# Side-chain changes in an antibody against a papain-like protein

The target is the peptidase C1A papain C-terminal domain-containing protein from Cuscuta epithymum.

Target sequence: MHDAGSCWAFSAVAAVETLLWLKINHRLVNLSEQVILNCGVAFSSSGCTGDQFSVAFDVVQQIGIPSDEFFPYLGGSKGSCDLKTIAAVGYKIGGYTEIQGSPRERAVLDVVRNQPVSVSINGGTHNFQHYKGDIFDDPSCSASPEDQNHGVTIVGFGTSNNGKKYWKVKNSWGKTWGEDGYMRIARDQGRCGIATEAYYPNGPI

Starting antibody Fv, numbered sequentially along each chain: VH: EVQLLESGGDLIQPGGSLRLSCAASGVTIVRKDLSWVRQAPGKGLEWVSIIDYRGSTDYADSVKGRFTISRDNSKNTLYLQMHSLRAEDTAVYYCARIFASNNRQVWGKGTTVTVSS VL: DIVMTQSPSFLSASVGDRVTITCRASQGLDLKLAWYQQKPGKAPKLLIQAALFLASGVPSRFSGSGSGTEFTLTISSLQPEDFATYYCQQTYSYRATFGQGTKVEIK

Predicted starting complex, target first:
Amino acid sequence: MHDAGSCWAFSAVAAVETLLWLKINHRLVNLSEQVILNCGVAFSSSGCTGDQFSVAFDVVQQIGIPSDEFFPYLGGSKGSCDLKTIAAVGYKIGGYTEIQGSPRERAVLDVVRNQPVSVSINGGTHNFQHYKGDIFDDPSCSASPEDQNHGVTIVGFGTSNNGKKYWKVKNSWGKTWGEDGYMRIARDQGRCGIATEAYYPNGPI
Amino acid sequence: EVQLLESGGDLIQPGGSLRLSCAASGVTIVRKDLSWVRQAPGKGLEWVSIIDYRGSTDYADSVKGRFTISRDNSKNTLYLQMHSLRAEDTAVYYCARIFASNNRQVWGKGTTVTVSS
Amino acid sequence: DIVMTQSPSFLSASVGDRVTITCRASQGLDLKLAWYQQKPGKAPKLLIQAALFLASGVPSRFSGSGSGTEFTLTISSLQPEDFATYYCQQTYSYRATFGQGTKVEIK
């Protein structure tokens, strides 16, 4: 299980991994979340501050991100930011976009058709943390912007047999959480404030 | 395009009060770190206040107790409420997103506060 | 608060000169330092972030170096549009203190 302070790094990395798979070789590369933790502090004050997705994508754009094998995850602990090693072996993105627009979930849908989107969510409720399966639709999960405390990746969407629209979300809490590490959550309902912040990476260099 | 636009600067007597506004467009201020920075005529930049992404606030010692930073997410607007103004508060006041990197860092054009008898 | 000290405060130079401005912090910042350019009547413009990284659209004649407590902004060949005041700013804490500024004027 990863600590909550690193969830934004895992979401950003998942989006970049998918972009590289789509655009380069259709080869899955596991990229280093640890590099984002080690190097991201240069782009923010005091660790987990605001704009965490943008900090993560800044690292990938400005510094680069290597495979996980070079810099394994240290359970939330910081290492040093080794700029020379990262530059020699890392992948870069051309930039990133914060999704604007209203309703936000519709603007996100237009992007998810083509690539994953990193999004904020309220993941702090008991029912979210103990999610086991089915389409999550708990109205008690606050949608308030102040309660956005977690980052996940929307990787798809759909409609169930009984007509319920959902997002397919990749979490970073391991395969024992939810549906093999994934969640289906009600779509177009503002559930848990999903996508109050939403970002996607732009093409590799 | 992302823009910050300040307003509310005026000529005011010592001891007076003003409220500065900073209207944001092209970006929501929800969960963003936003700051006020001022510059007295012919002088350098001086940090005044910040409201962080969680709503926590901090102030320069020179203004603490007299100035209050706040934001209204529904109006996408940052405020600086100023009380007990002094001559040394005379400055151009900028709102800025200075804890953002690259082209996401943004400064407003500034609004001028003059405190004079 | 973290005290930022720039040197020099004033610099007279000619077009084509190499210009170096130094910023010292009262404590270690790692790479958490920004450089700004400001022209009269205008808001500051970000030049360098995280001590080393050129902001988008900034000419390559600008560069940043240093870490910890000592930082340098270099303009490799001064151009007419570079006559301005330059500030360093620590980004280590939200109490974002600035250096006193360096005014670069034409000789």

Every structure and effect on binding described here is predicted by computation, not measured.

## Around CDR-H1 and CDR-L2

Step 1 is VH Asp33Pro, in CDR-H1, where the aspartate grazes target Thr49 and Gly50. The design ranks about the same, and the change is not kept. Proline merely brushes target Asp51, suggesting that neither side chain contributes much.

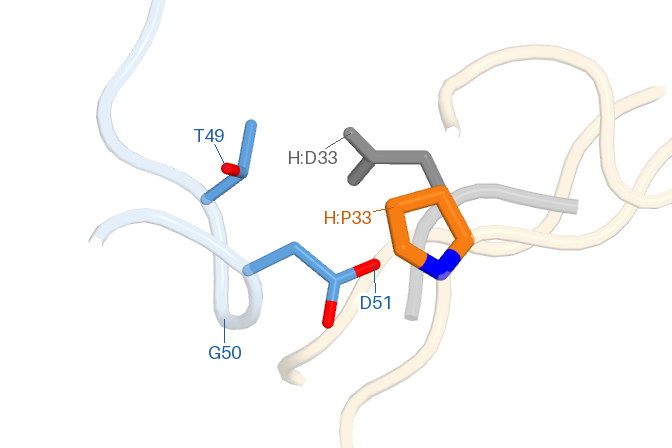
VH Asp33Pro near target Thr49, Gly50 and Asp51, with the old side chain gray, the new one orange and target residues blue. The close-ups each come from a single predicted structure, whose polar contacts are dashed; some don't hold up in repeat predictions, and the text doesn't count them.

Step 2, VH Val30Ile, enlarges a side chain resting on target Pro145. Predicted binding is essentially unchanged, so valine stays. Isoleucine lies against the same proline, and its extra carbon apparently adds nothing useful.

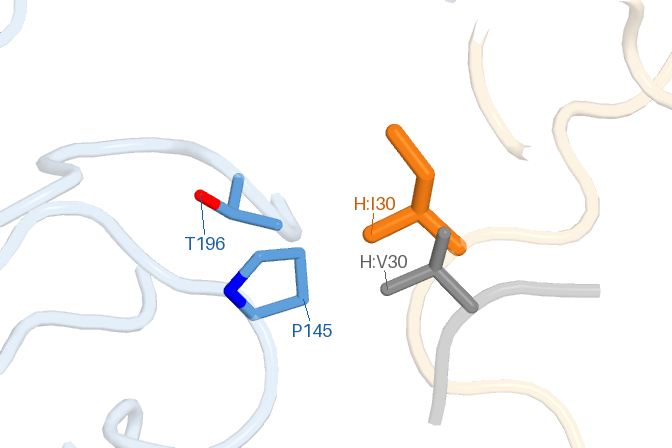
VH Val30Ile beside target Pro145 and Thr196.

Step 3 makes VH Lys32Arg, where the lysine forms a salt bridge with target Glu98. The variant ranks far worse and is dropped. Its placement on the target is too uncertain to read contacts from, so the cause is unclear, but preserving the charge is evidently not enough.

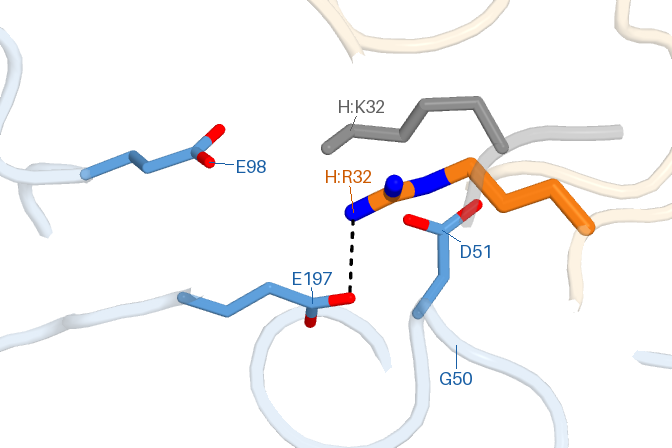
VH Lys32Arg with target Gly50, Asp51, Glu98 and Glu197.

Step 4 tries VL Leu52Trp in CDR-L2, where leucine just reaches target Leu83. This is predicted to impair binding, and leucine stays. Tryptophan finds no lasting partner, and VL Gln49 loses contact with target Phe43. The large ring may disturb its neighbors without offering anything in return.

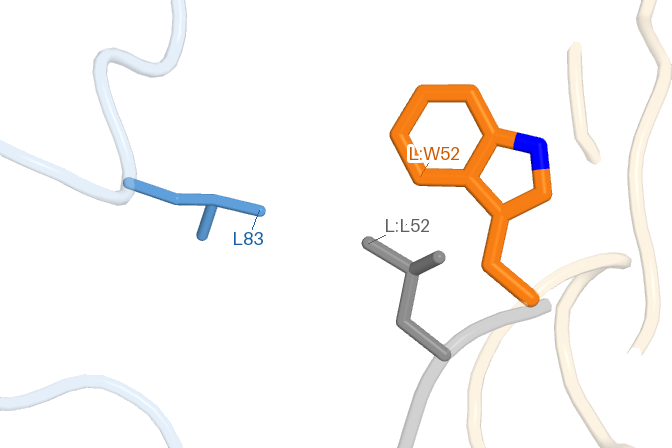
VL Leu52Trp near target Leu83.

Step 5 combines VH Tyr53Arg + VL Phe53Tyr. The CDR-H2 tyrosine lies against target Thr49 and Gly50, and the CDR-L2 phenylalanine against target Phe43 and Ile63. The ranking hardly moves, and neither change is kept. Arginine forms salt bridges with target Asp51 and Glu197, while the new tyrosine rests on target Ala42 instead. Electrostatic gains may be offset by lost hydrophobic packing.

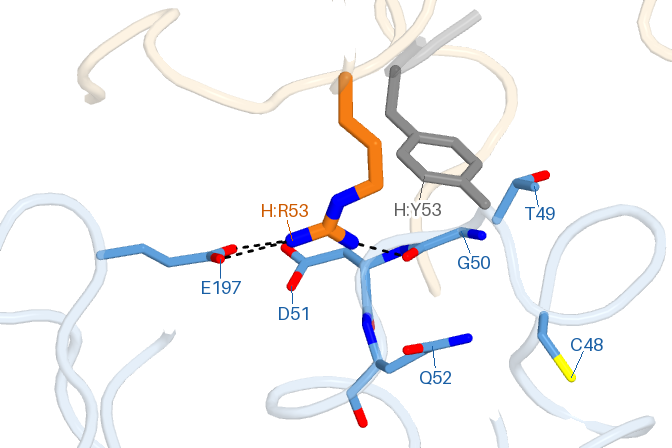
VH Tyr53Arg among target Thr49, Gly50, Asp51 and Glu197.

Step 6 is VH Arg31Ser + VH Asp33Gln. The arginine packs against target Pro145, Gln148 and Glu197, with a hydrogen bond to the Gln148 backbone and a salt bridge to Glu197. The aspartate skims target Thr49 and Gly50. The pair is predicted to bind more weakly and is set aside. Serine scarcely reaches target Glu197, and glutamine only brushes target Asp51. Losing the arginine's network is a plausible cause, though the pair cannot establish that.

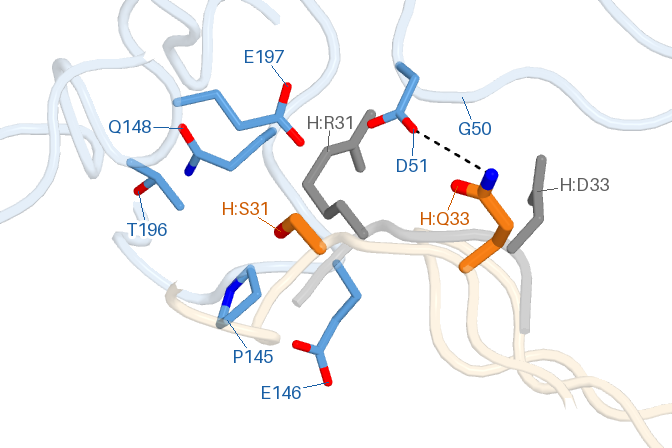
VH Arg31Ser + VH Asp33Gln with target Asp51, Pro145, Gln148 and Glu197.

Step 7 replaces that same well-connected arginine alone, with VH Arg31His. The design ranks worse, so arginine remains. Histidine packs against target Glu146 and hydrogen-bonds to its backbone, while VH Lys32 switches from target Glu98 to Glu197. Together with step 6, this suggests that the position needs a long, positively charged side chain.

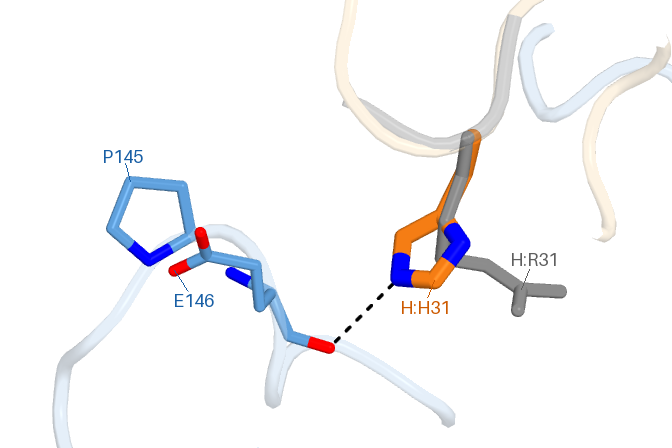
VH Arg31His near target Pro145 and Glu146, with the old binder laid onto the new pose.

## Along target Val41 to Asp58

Step 8 pairs VH Asp33His + VL Thr91Tyr. The aspartate lightly touches target Thr49 and Gly50, as the CDR-L3 threonine does target Ser44 and Ser45. The combination is predicted to destabilize the complex and is discarded. Histidine now meets target Cys48, and tyrosine packs against target Ser44 and hydrogen-bonds to the target Ala42 backbone. These added contacts do not explain the decline.

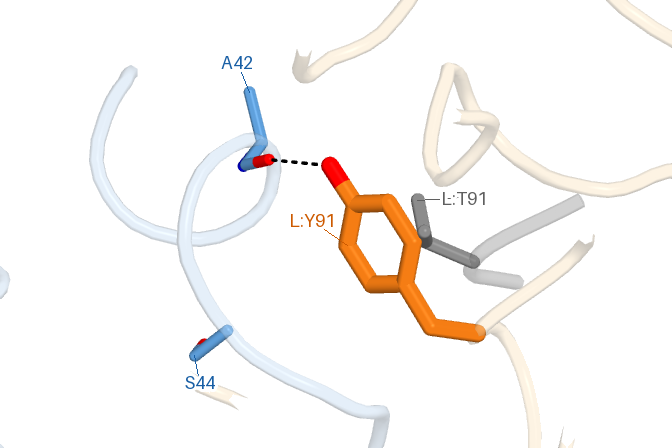
VL Thr91Tyr beside target Ala42 and Ser44.

Step 9 is VH Arg54Ser + VH Arg104Asn. The first arginine, in CDR-H2, has no consistent target partner. The second, in CDR-H3, forms a salt bridge with target Asp58 and both packs against and hydrogen-bonds to target Tyr96. The variant is predicted to bind worse and is not kept. Asparagine retains the Tyr96 interactions but loses the salt bridge, and serine stays unengaged. Removing two positive charges near an acidic surface may be the cost.

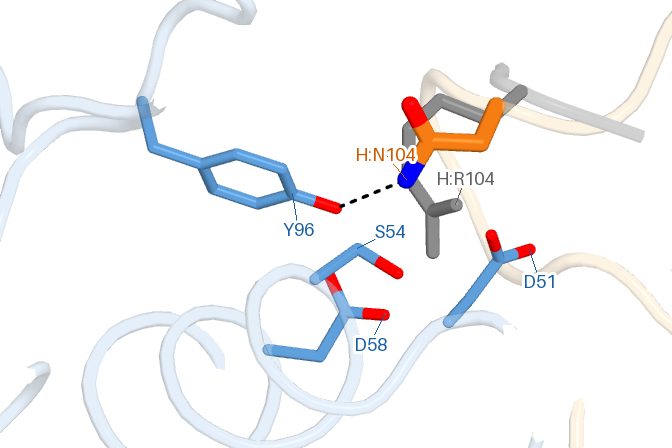
VH Arg104Asn with target Asp58 and Tyr96.

Step 10 makes VL Lys32Ala in CDR-L1, where lysine leans on target Val41. This is predicted to improve binding and becomes the best design so far. Alanine only grazes the valine, and the antibody shifts. VH Arg31 gains packing against target Trp8, and VH Tyr53 leaves target Thr49 and Gly50 to hydrogen-bond with target Asp51, which loses its salt bridge to VH Arg97. Removing a long, charged side chain beside a hydrophobic residue may let the antibody settle more comfortably.

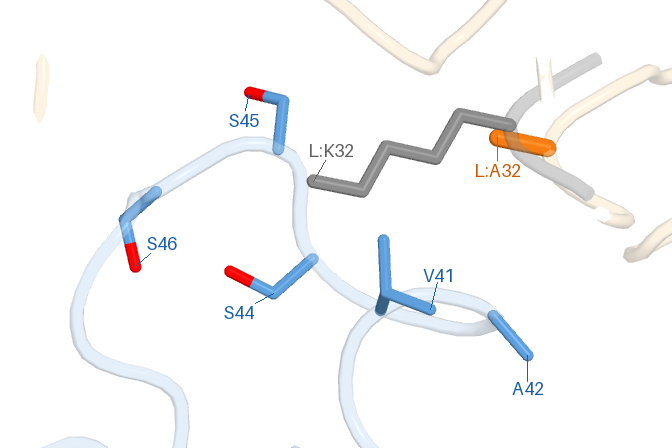
VL Lys32Ala near target Val41, Ala42 and Ser44 to Ser46.

Step 11 adds VH Phe99His in CDR-H3, where the ring rests on target Ser45. The design is predicted to bind more tightly, and the change is carried forward. Histidine keeps the packing and adds a hydrogen bond to that serine, which also gains one from the VL Thr91 backbone. VL Leu31 and VL Phe53 pick up contacts with target Ala42 and Phe43, respectively. A polar ring probably suits the serine better than a purely hydrophobic one.

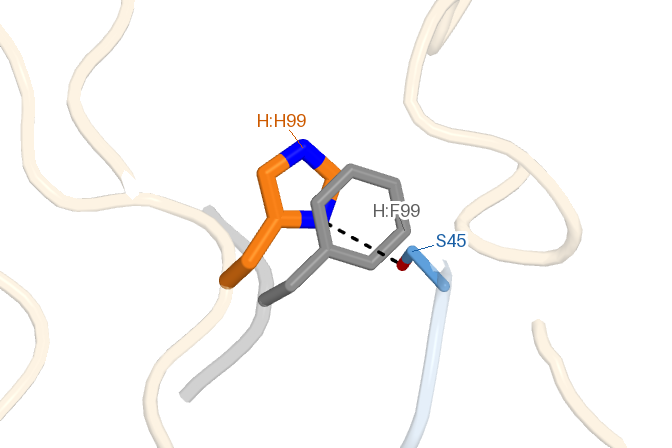
VH Phe99His beside target Ser45.

## CDR-H2, CDR-H3 and their surroundings

Step 12 tries VH Arg54Ser alone, with the arginine now brushing target Asp51. It ranks worse than the best design so far and is dropped. Serine barely reaches target Glu146, and neighboring VH Tyr53 loses its hold on target Asp51 and Gln52. The arginine may help through general charge attraction or by positioning its neighbor.

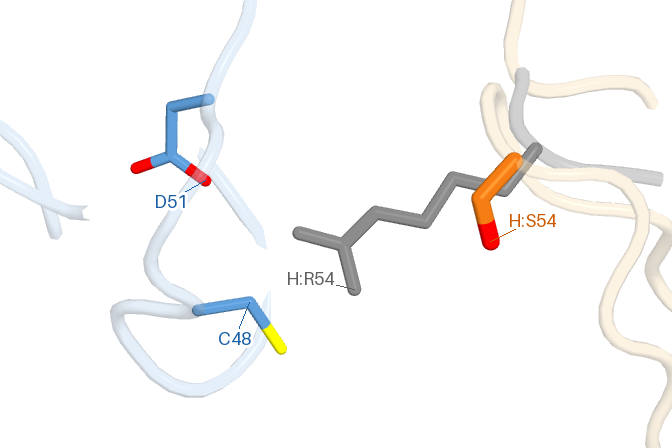
VH Arg54Ser near target Cys48 and Asp51.

Step 13 tests VH Arg104Asn alone. In the current pose, the arginine packs against and hydrogen-bonds to target Tyr96, without the earlier salt bridge. Predicted binding stays about level, and arginine is retained. Asparagine still hydrogen-bonds to Tyr96, which may be enough. This hints that VH Arg54Ser caused the decline in step 9, although the pose has since changed.

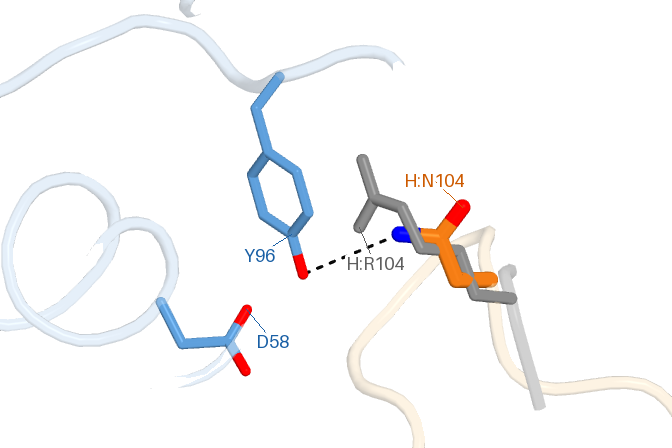
VH Arg104Asn near target Asp58 and Tyr96.

Step 14 is VH Arg97Gln + VH Gln105His, at CDR-H3 positions that currently have no stable target contact. The pair is predicted to stabilize the complex and becomes the best design so far. Neither new residue engages the target, but VH Tyr53 gains a hydrogen bond to target Ser46, while VH Arg104 loses one to the target Tyr96 backbone. The benefit may come indirectly through loop shape, and cannot be assigned to either change.

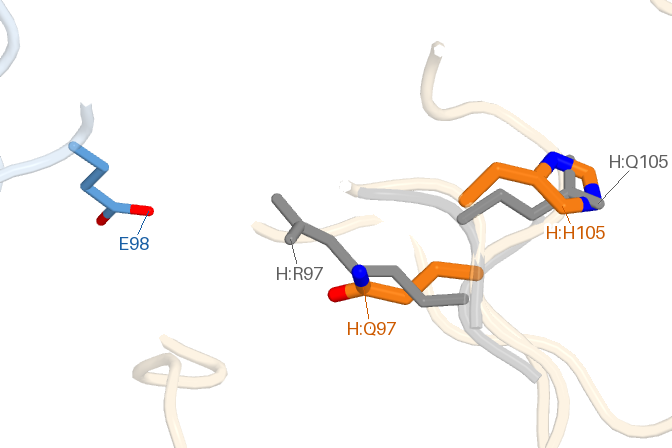
VH Arg97Gln + VH Gln105His, shown with target Glu98.

Step 15 combines VH Tyr53Asp + VL Leu52Tyr. The VH tyrosine packs against target Ser46, Asp51 and Gln52 and hydrogen-bonds to the first two, while the leucine grazes target Leu83. The design is predicted to bind far worse and is discarded. Aspartate contacts only target Gly50, and the new VL tyrosine still just skims Leu83. The antibody shifts, weakening its hold on target Ser45. Lost ring contacts and repulsion from target Asp51 are plausible causes, but added bulk at VL 52, unfavorable in step 4, may contribute.

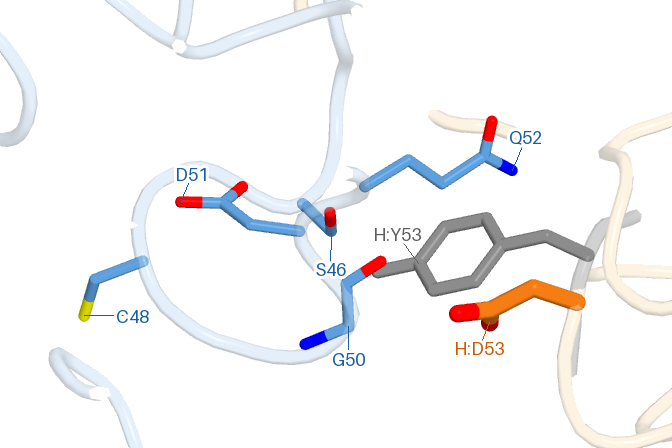
VH Tyr53Asp among target Ser46, Gly50, Asp51 and Gln52.

Step 16, VH His99Phe + VH His105Gln, restores two starting residues. VH His99 packs against and hydrogen-bonds to target Ser45, whereas VH His105 has no lasting contact. The reversal ranks worse, so both histidines stay. Phenylalanine keeps the packing but cannot form the hydrogen bond, and glutamine remains unengaged. This agrees with step 11, though a contribution from VH 105 cannot be excluded.

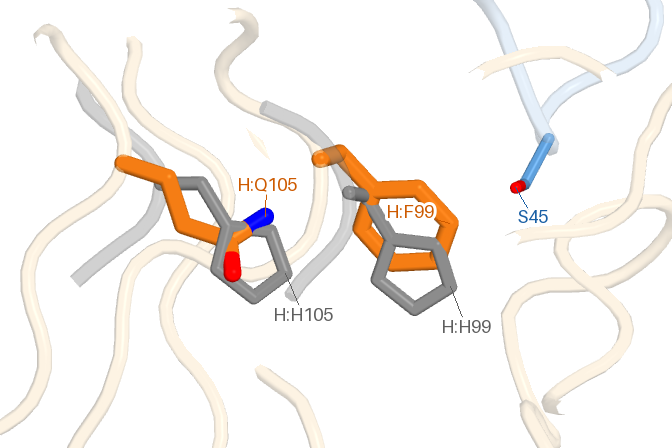
VH His99Phe + VH His105Gln, shown with target Ser45.

## The whole interface

The best design overall comes from step 14 and carries VH Arg97Gln + VH Phe99His + VH Gln105His + VL Lys32Ala. It ranks far better than the start, with a confidently predicted interface.

Final sequence: VH: EVQLLESGGDLIQPGGSLRLSCAASGVTIVRKDLSWVRQAPGKGLEWVSIIDYRGSTDYADSVKGRFTISRDNSKNTLYLQMHSLRAEDTAVYYCAQIHASNNRHVWGKGTTVTVSS VL: DIVMTQSPSFLSASVGDRVTITCRASQGLDLALAWYQQKPGKAPKLLIQAALFLASGVPSRFSGSGSGTEFTLTISSLQPEDFATYYCQQTYSYRATFGQGTKVEIK

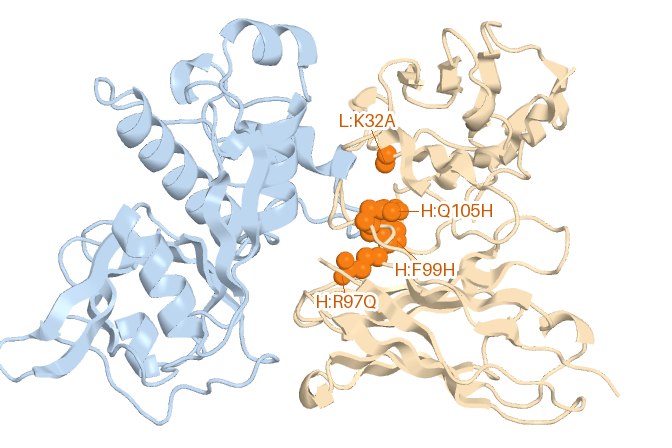
The final complex, with the target pale blue, the antibody pale orange and side chains that differ from the start as orange spheres.

Against the target's acidic residues, the predictions favor arginine at VH 31, pairing with Glu197, lysine at VH 32, pairing with Glu98, and arginine at VH 54, near Asp51. Along the target's serine-rich loop, they favor rings that also hydrogen-bond: histidine at VH 99 for Ser45, and tyrosine at VH 53 for Ser46 and Asp51.

On the hydrophobic patch of target Val41, Ala42, Phe43 and Ile63, the favored design has a small alanine at VL 32, with VL Leu31, Ala50 and Phe53 supplying packing. VH 104 accepts either arginine or asparagine as a hydrogen-bond partner for target Tyr96, and VH Gln97 and His105 are favored as a pair.

The predictions argue against shortening VH Arg31 or Arg54 and against swapping VH Lys32 even for arginine. They also disfavor bulky rings at VL 52 and, less certainly, an acidic residue at VH 53.